The target is the addiction module toxin RelE from Gammaproteobacteria.

Target sequence: MRVISKKPIREFWERHPEGRPVLEEWFRKVSRLAAVSFPELRQVFRSADYVDGYTLFDVGGNKYRIATVIHYDRQRLYVREVMTHAEYDRNAWRRK

Starting nanobody, numbered sequentially along the chain: QVQLVESGGGLVQPGGSLRLSCAASGFTFENYDMNWYRQVPGQGLEWVTSIFDEEDIDYADSVKGRFTVSRDNPKSTVSLQMNSLKPEDTGVYYCMAVDLDENFTEHWGQGTQVTVSS

This is the structural model for those sequences.
């Protein structure tokens, strides 16, 4: 599916260079994914959660979270926010 | 209001070239992720390429090496240089913009026809 966009991911790893390898791997896996539903997506991303219309990814074990909106019928994934676990716990991504 | 107008489509022989342009208005252009899609006859809508900046460019495998996308933020335009055109590149080409700072609203142009035929 198409990731819209790589910009928030790149800006995040510029601030957190240690996270770049796992975030690039996440991007590669999602870009190649053709899941048509959340259950199918969860077969690949077993720790993914669905909360209030958002699909939340766990990246690098418990280090990073990516909040997304996914349109399965259009095969488009929108990146709302890339966060550390601490930033996620403060609900920063919901204030937008 | 956001508006996108595509131009530069036409009829071209196989192996030929075309340059498409997308003129944008009504928004802060540099904050938008810009995309090209195409509607191929008998198939669904197909992603062609995306550009945010020089570091964030991507292409579909079917056009990689033949197509080059660029954007000019001061002029609010996106261009698609299409080289080594094939009959399977025939379709309606759409410019699409997504606001990364808002609710990811997609804005679509009306499309421009590209026909590759001998």
């Amino acid at each position: 599916m198409r990731v819209i966009s790589k910009k928030p991911i790149r800006e995040f790893w510029e601030r957190h260079p240690e996270g770049r390898p796992v975030l690039e791997e996440w991007f590669r896996k999602v870009s190649r994914l053709a899941a048509v539903s959340f259950p199918e997506l969860r077969q690949v991303f077993r720790s993914a959660d669905y909360v209030d219309g958002y699909t939340l990814f766990d990246v690098g074990g418990n280090k990073y979270r990516i909040a997304t909106v996914i349109h399965y019928d259009r095969q488009r994934l929108y990146v709302r926010e890339v966060m550390t676990h601490a930033e996620y716990d403060r609900n920063a991504w919901r204030r937008k | 209001q956001v508006q996108l107008v595509e131009s530069g489509g036409g009829l071209v022989q196989p192996g030929g070239s075309l340059r498409l342009s997308c003129a944008a208005s009504g928004f802060t252009f540099e904050n938008y992720d810009m995309n090209w899609y195409r509607q191929v006859p008998g198939q669904g809508l197909e992603w062609v390429t995306s550009i945010f900046d020089e570091e964030d460019i991507d292409y579909a495998d079917s056009v990689k090496g033949r197509f080059t996308v660029s954007r000019d933020n001061p002029k609010s335009t996106v261009s698609l240089q299409m080289n080594s055109l094939k009959p399977e590149d025939t379709g309606v080409y759409y410019c699409m913009a997504v606001d990364l700072d808002e609710n990811f609203t997609e804005h679509w142009g009306q499309g421009t026809q590209v026909t590759v035929s001998s």

Every statement about structure or binding below was computed by a model, and none of it was measured in a laboratory.

The Asp58Tyr change was predicted to hurt binding, so the starting nanobody remained the parent. Asp58 sits in CDR2, where its negative charge formed a salt bridge with the target's Arg2. With tyrosine in its place, the model gave no dependable placement of the nanobody on the target, and so no new contacts could be read. Tyrosine is large and aromatic but carries no charge, and the loss of the acid opposite a basic residue probably explains at least part of the decline.

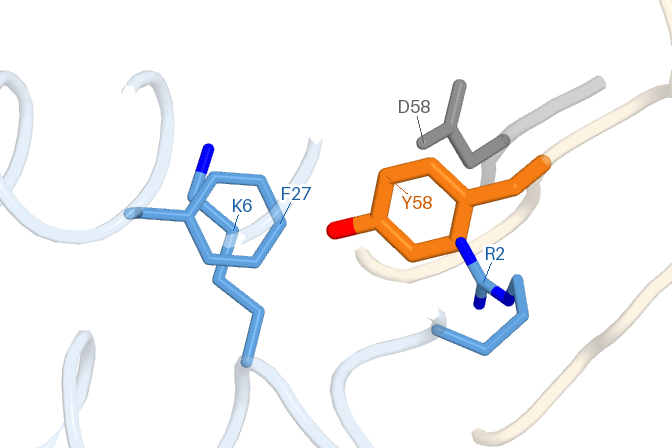
Asp58Tyr, with the old side chain in gray, the new one in orange, and the target's Arg2, Lys6 and Phe27 in blue. Dashes in these pictures mark polar contacts in a single prediction; the description keeps to bonds found in a majority of the models.

The second mutant carried Glu55Ser, and here the replacement was predicted to keep binding about steady; the parent was retained. Glu55, also in CDR2, lay against the target's Arg10 and formed a salt bridge with it, but it also came close to Glu14, a target residue of the same charge. Ser55 still touched Arg10, without the salt bridge. Elsewhere in the binder, Asp33 lost its contact with the target's Ser5, and Asp56 kept its salt bridge with Arg10 but packed less closely against it. Relief from the repulsion of Glu14 may have offset the lost attraction to Arg10.

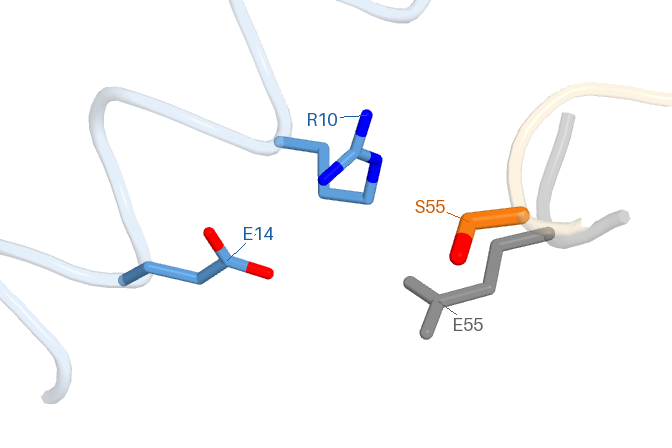
Glu55Ser in CDR2, shown with the target's Arg10 and Glu14.

For the Met96Asp mutant, predicted affinity for the target stayed about level with that of the parent, which was carried forward unchanged. Met96, in CDR3, had made only slight contact with the target's Ile4 and Arg76. Asp96 formed a salt bridge with Arg76, but the nanobody also shifted on the target's surface. In the new position the binder's Asp33 gained a salt bridge with Arg2 and a hydrogen bond to Tyr78, while losing Ser5. Trp47 no longer touched Arg2, and Phe52 no longer touched Lys7. The new polar contacts were probably paid for by the packing given up elsewhere.

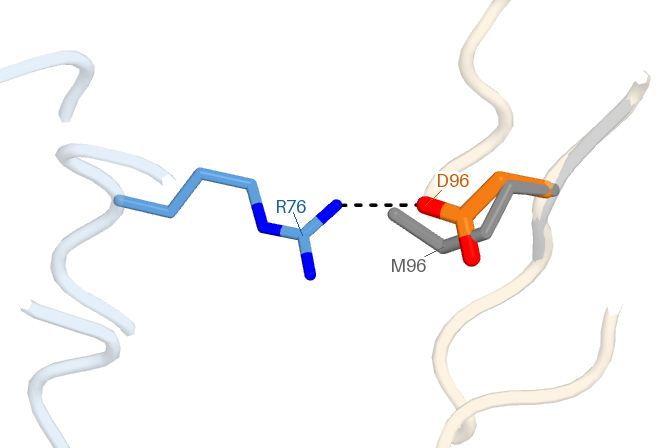
Met96Asp, with the old binder laid onto the new pose and the target's Arg76 drawn.

Judged against the parent, Phe104Leu was predicted to confer diminished binding to the target, and it was not adopted. Phe104 is a CDR3 residue whose aromatic ring rested against the target's Tyr78, Val79 and Arg80. Leu104 kept only the contact with Tyr78. Leucine is also hydrophobic, so greasiness alone was evidently not enough; the likely reason for the loss is that its smaller, non-aromatic side chain covered less of this strand.

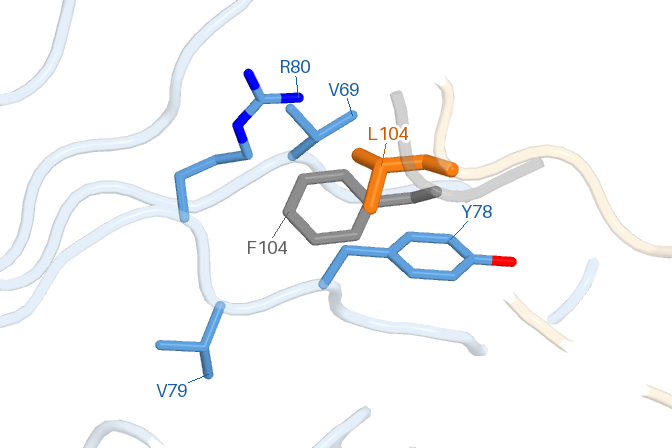
Phe104Leu in CDR3, shown with the target's Val69, Tyr78, Val79 and Arg80.

On the matter of Glu106Trp, binding was predicted to suffer, and the parent again stood. Glu106, in CDR3, formed a salt bridge with the target's Arg76 and a hydrogen bond to Tyr78. The tryptophan mutant had no reliably modelled position on the target. Tryptophan offers a broad aromatic surface but no negative charge, so the loss of a charged partner for Arg76 is a reasonable, though unproven, explanation.

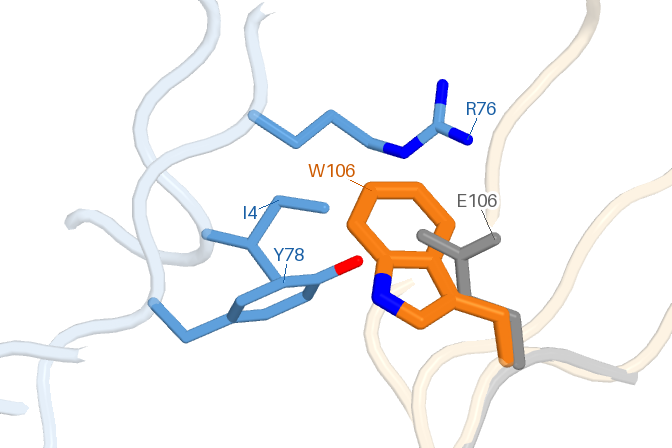
Glu106Trp, with the mutant laid onto the earlier design's pose and the target's Ile4, Arg76 and Tyr78 drawn.

The next mutant changed CDR1. The Asp33Leu change was predicted to hurt binding badly, and the parent was kept. Asp33 had rested against the target's Ile4 and Ser5, with no salt bridge in the parent. Leucine might have seemed a natural neighbor for Ile4, yet the model could not settle on a position for the mutant. The parent's contacts do not explain so large a loss.

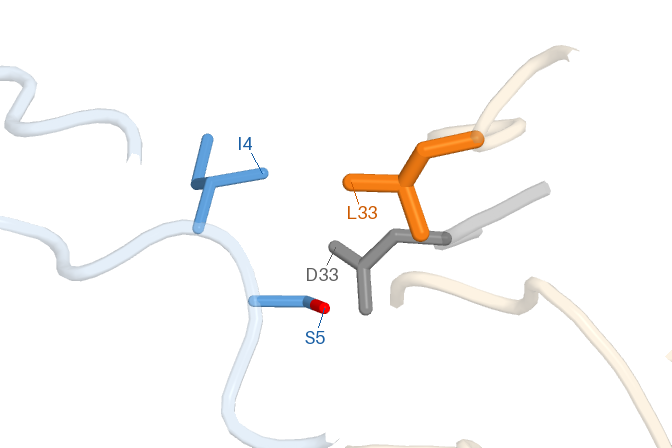
Asp33Leu in CDR1, shown with the target's Ile4 and Ser5.

At the same position, Asp33Trp was tried on the same parent. Here the replacement was predicted to lower binding by a wide margin, and it too was set aside. Once more no trustworthy arrangement of the complex emerged. Leucine and tryptophan differ greatly in size, but both are uncharged and hydrophobic. Their shared failure suggests that this spot, close to basic residues of the target, may favor a polar or acidic side chain.

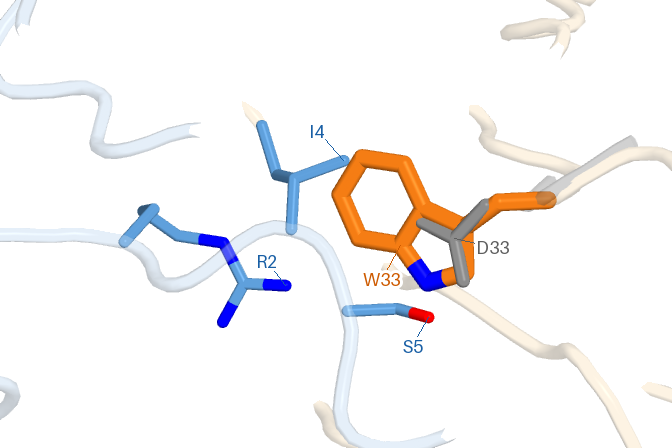
Asp33Trp in CDR1, shown with the target's Arg2, Ile4 and Ser5.

For the Phe52Tyr mutant, predicted affinity remained about level with the parent's, and the parent was unchanged. Phe52, in CDR2, lay against the target's Lys7. Tyr52 kept that contact and added a hydrogen bond to the same lysine, while the binder's Asp56 lost some of its packing against Arg10. The two residues share an aromatic ring, which probably accounts for how well the exchange was tolerated; the added hydrogen bond brought no clear predicted gain.

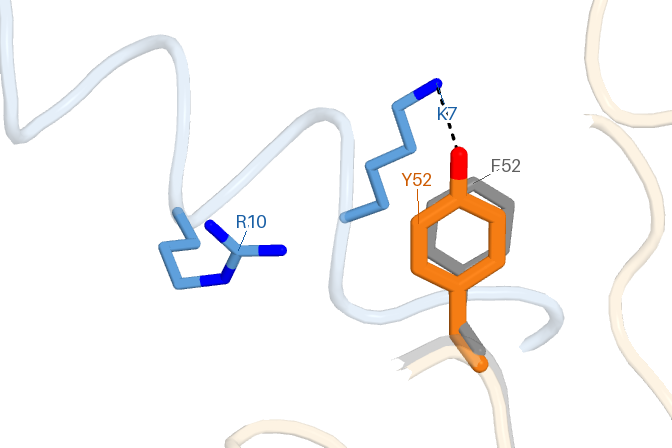
Phe52Tyr in CDR2, shown with the target's Lys7 and Arg10.

Judged against the parent, Leu100Ile was expected to confer essentially no change in binding to the target, so it was not carried forward. Leu100, in CDR3, packed against the target's Ser5 and Lys7. Ile100 made only slight contact, with Ile4 and Ser5. Asp33 also lost Ser5, Asp56 lost packing against Arg10, and Glu55 was no longer close to the target's Glu14. Most of these changes look unfavorable, so the contacts do not fully explain why the prediction held level. The two side chains are, however, similar in size and equally hydrophobic.

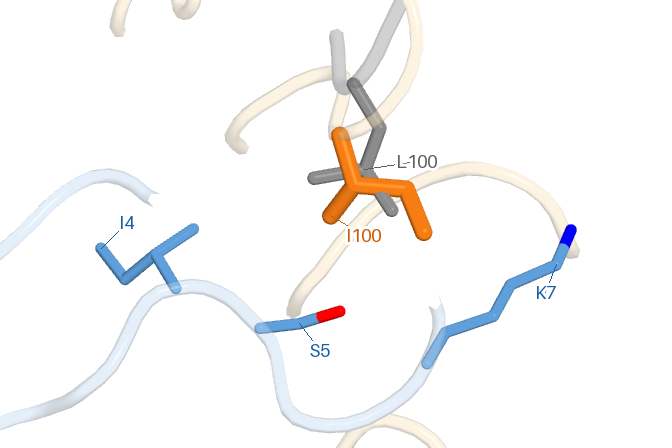
Leu100Ile in CDR3, shown with the target's Ile4, Ser5 and Lys7.

On the matter of Asp53Tyr, binding was predicted to improve greatly, and this mutant became the new parent. Asp53, in CDR2, had formed a salt bridge with the target's Arg10. Tyr53 instead packed against Lys7, where Asp56 also gained a contact. Glu55 lost its salt bridge with Arg10 but also its closeness to Glu14, and Asp33 no longer touched Ile4. Asp56 still held Arg10 by a salt bridge, so one acid there may have been sufficient, leaving position 53 free to place an aromatic ring against the lysine.

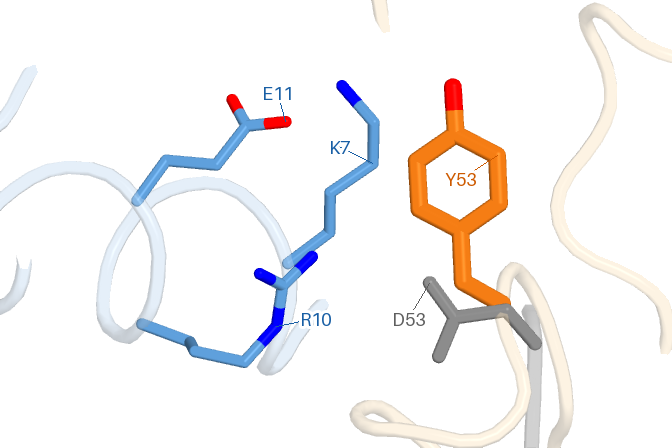
Asp53Tyr in CDR2, shown with the target's Lys7, Arg10 and Glu11.

In this new parent, Asp58 formed its salt bridge with Arg2 and also touched the target's Phe27. The Asp58Glu change was predicted to help binding, and the mutant carrying both Tyr53 and Glu58 became the parent. Glu58 kept the contact with Phe27 but exchanged Arg2 for Lys6, packing against that lysine and forming a salt bridge with it. Glutamate has the same charge as aspartate on a longer side chain, which probably let it reach this different basic partner. Together with the earlier tyrosine result, this suggests that an acid suits position 58.

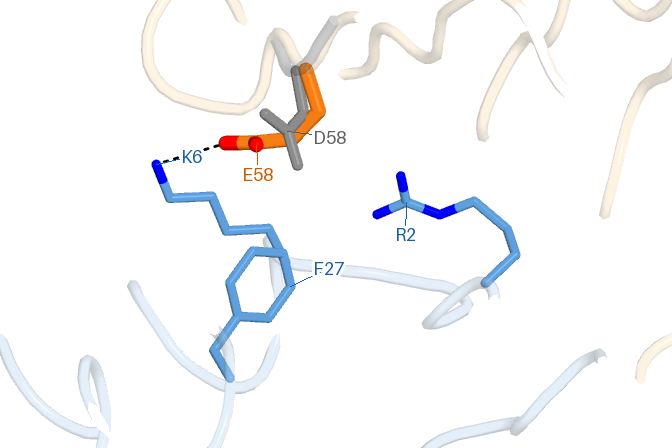
Asp58Glu in CDR2, shown with the target's Arg2, Lys6 and Phe27.

The following mutant carried Val98Ile in CDR3. Here the replacement was predicted to lower binding severely, and the parent was kept. Val98 packed against the target's Ile4. Ile98 kept that contact and added Tyr78, while the binder's Tyr37 gained a contact with Arg76. Nothing in these contacts accounts for the decline. The extra bulk of isoleucine may have fitted poorly in some way they do not reveal.

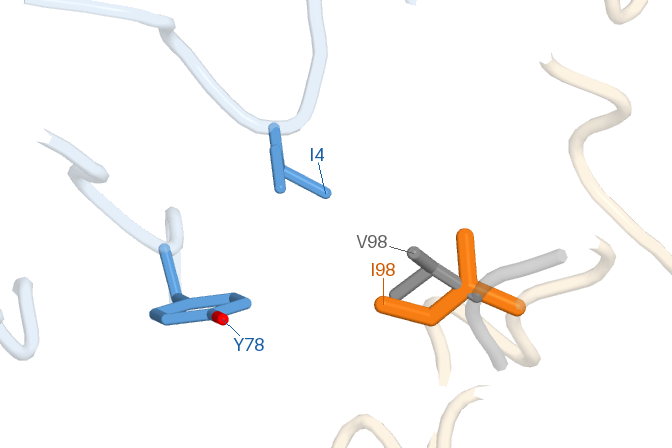
Val98Ile in CDR3, shown with the target's Ile4 and Tyr78.

For the Asp56Ser mutant, predicted affinity for the target fell far below the parent's, and it was rejected. Asp56, in CDR2, touched the target's Lys7 and formed a salt bridge with Arg10. With serine there, the model found no convincing placement. Serine is small and polar but uncharged. Since neither Tyr53 nor Glu55 formed a salt bridge with Arg10 in this parent, losing the one from Asp56 was probably costly.

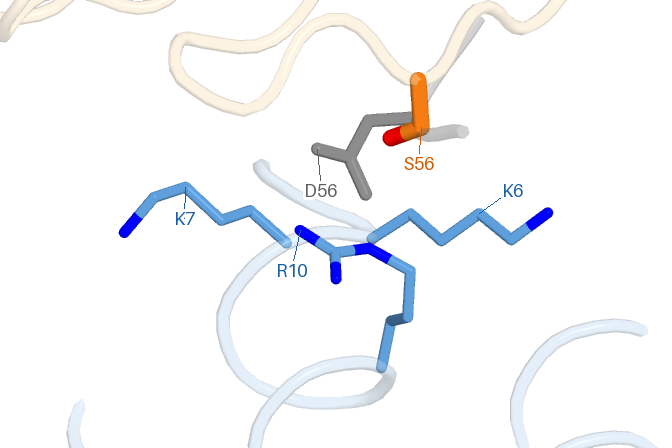
Asp56Ser, with the mutant laid onto the earlier design's pose and the target's Lys6, Lys7 and Arg10 drawn.

Judged against the parent, Phe52Glu was predicted to confer greatly diminished binding to the target, and the parent stayed in place. Phe52 had packed against Lys7; Glu52 made only slight contact with Arg2 and Ser5, and the nanobody shifted. Asp33 gained a salt bridge with Arg2 and a contact with Ile4, and Ser50 gained a hydrogen bond to Arg2. Against this, Trp47 lost Arg2, Tyr53 lost Lys7 and Glu55 lost Arg10. A negative charge might have been expected to suit so basic a surface, but here it probably could not replace the aromatic packing.

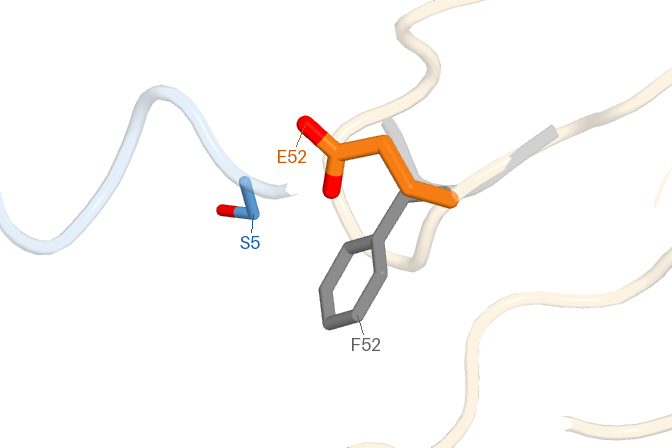
Phe52Glu, with the old binder laid onto the new pose and the target's Ser5 drawn.

On the matter of Tyr53Asp, which restored the original residue while keeping Glu58, binding was predicted to suffer heavily, and the parent was retained. Tyr53 had packed against Lys7. Asp53 made no lasting contact with the target, not even the salt bridge with Arg10 seen in the starting design, and Glu55 again came close to the like-charged Glu14. The loss of the aromatic contact with Lys7 is the likeliest reason, in agreement with the gain when tyrosine was first introduced.

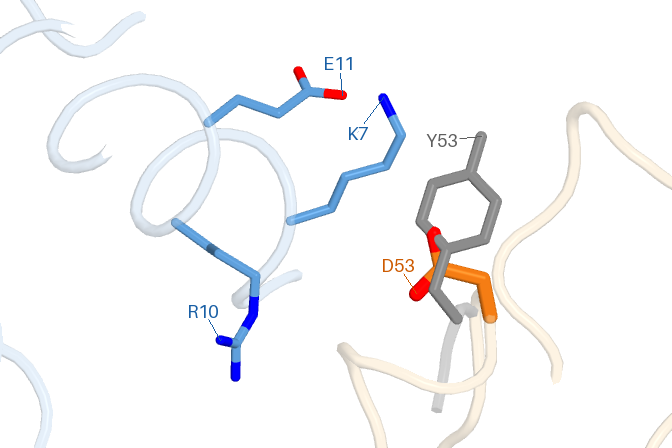
Tyr53Asp in CDR2, shown with the target's Lys7, Arg10 and Glu11.

The Glu55Asp change was predicted to hurt binding badly, and it was not adopted. Glu55 had packed against Arg10, whereas Asp55 touched nothing on the target. Asp56 also lost its contact with Lys7, Glu58 its packing against Lys6, and Leu100 its contact with Ile4. Aspartate keeps the charge on a shorter side chain, which may have left it out of reach. Length cannot be the whole story, since the still smaller Ser55 kept its contact with Arg10 and held level in the starting design.

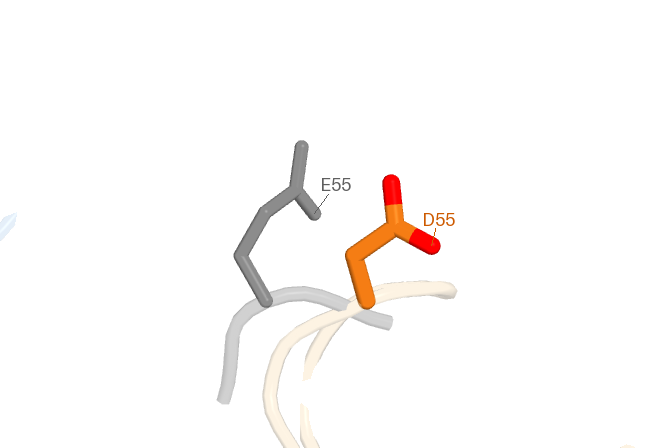
Glu55Asp, with the old binder laid onto the new pose and no target residue close enough to be drawn.

The best design overall was therefore the starting nanobody with Asp53Tyr and Asp58Glu, predicted to bind far better than the original.

Final nanobody: QVQLVESGGGLVQPGGSLRLSCAASGFTFENYDMNWYRQVPGQGLEWVTSIFYEEDIEYADSVKGRFTVSRDNPKSTVSLQMNSLKPEDTGVYYCMAVDLDENFTEHWGQGTQVTVSS

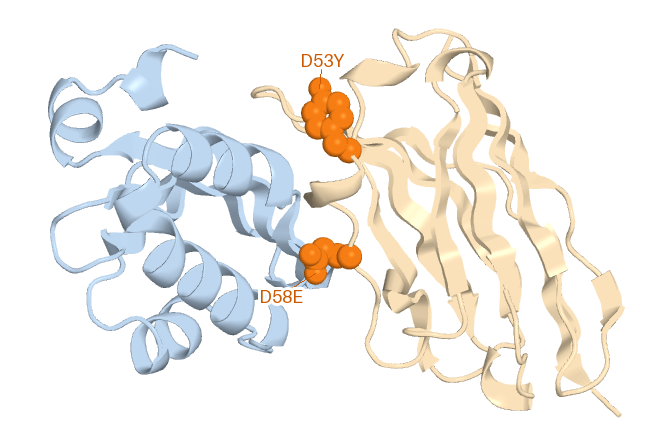
The whole final complex, with the target in pale blue, the nanobody in pale orange, and the changed side chains at positions 53 and 58 as orange spheres.

The predictions favor a binder that meets this basic face of RelE with well-placed acids and aromatic rings. In CDR2, position 52 wants an aromatic ring against Lys7: phenylalanine and tyrosine served about equally, and glutamate failed. Position 53 favors tyrosine over aspartate, a preference seen in both directions. Position 56 should keep its aspartate for Arg10, and position 58 wants an acid, preferably glutamate, which reached Lys6. At position 55 glutamate is the safer choice, although serine was tolerated before the other changes were made.

In CDR3, position 104 favors phenylalanine against Tyr78, Val79 and Arg80, and position 106 favors glutamate, which pairs with Arg76. Valine is preferred at position 98, for reasons the contacts leave open, while position 100 accepted either leucine or isoleucine in the starting design. In CDR1, Asp33 is best left alone, since both hydrophobic replacements were predicted to fail badly. Trp47, which packs against Arg2, and Glu102, which pairs with Arg80, also belong to the final interface, but neither was varied.

What to avoid is removing an acid that pairs with a basic residue, or trading an aromatic ring for a charge merely because the surface is basic.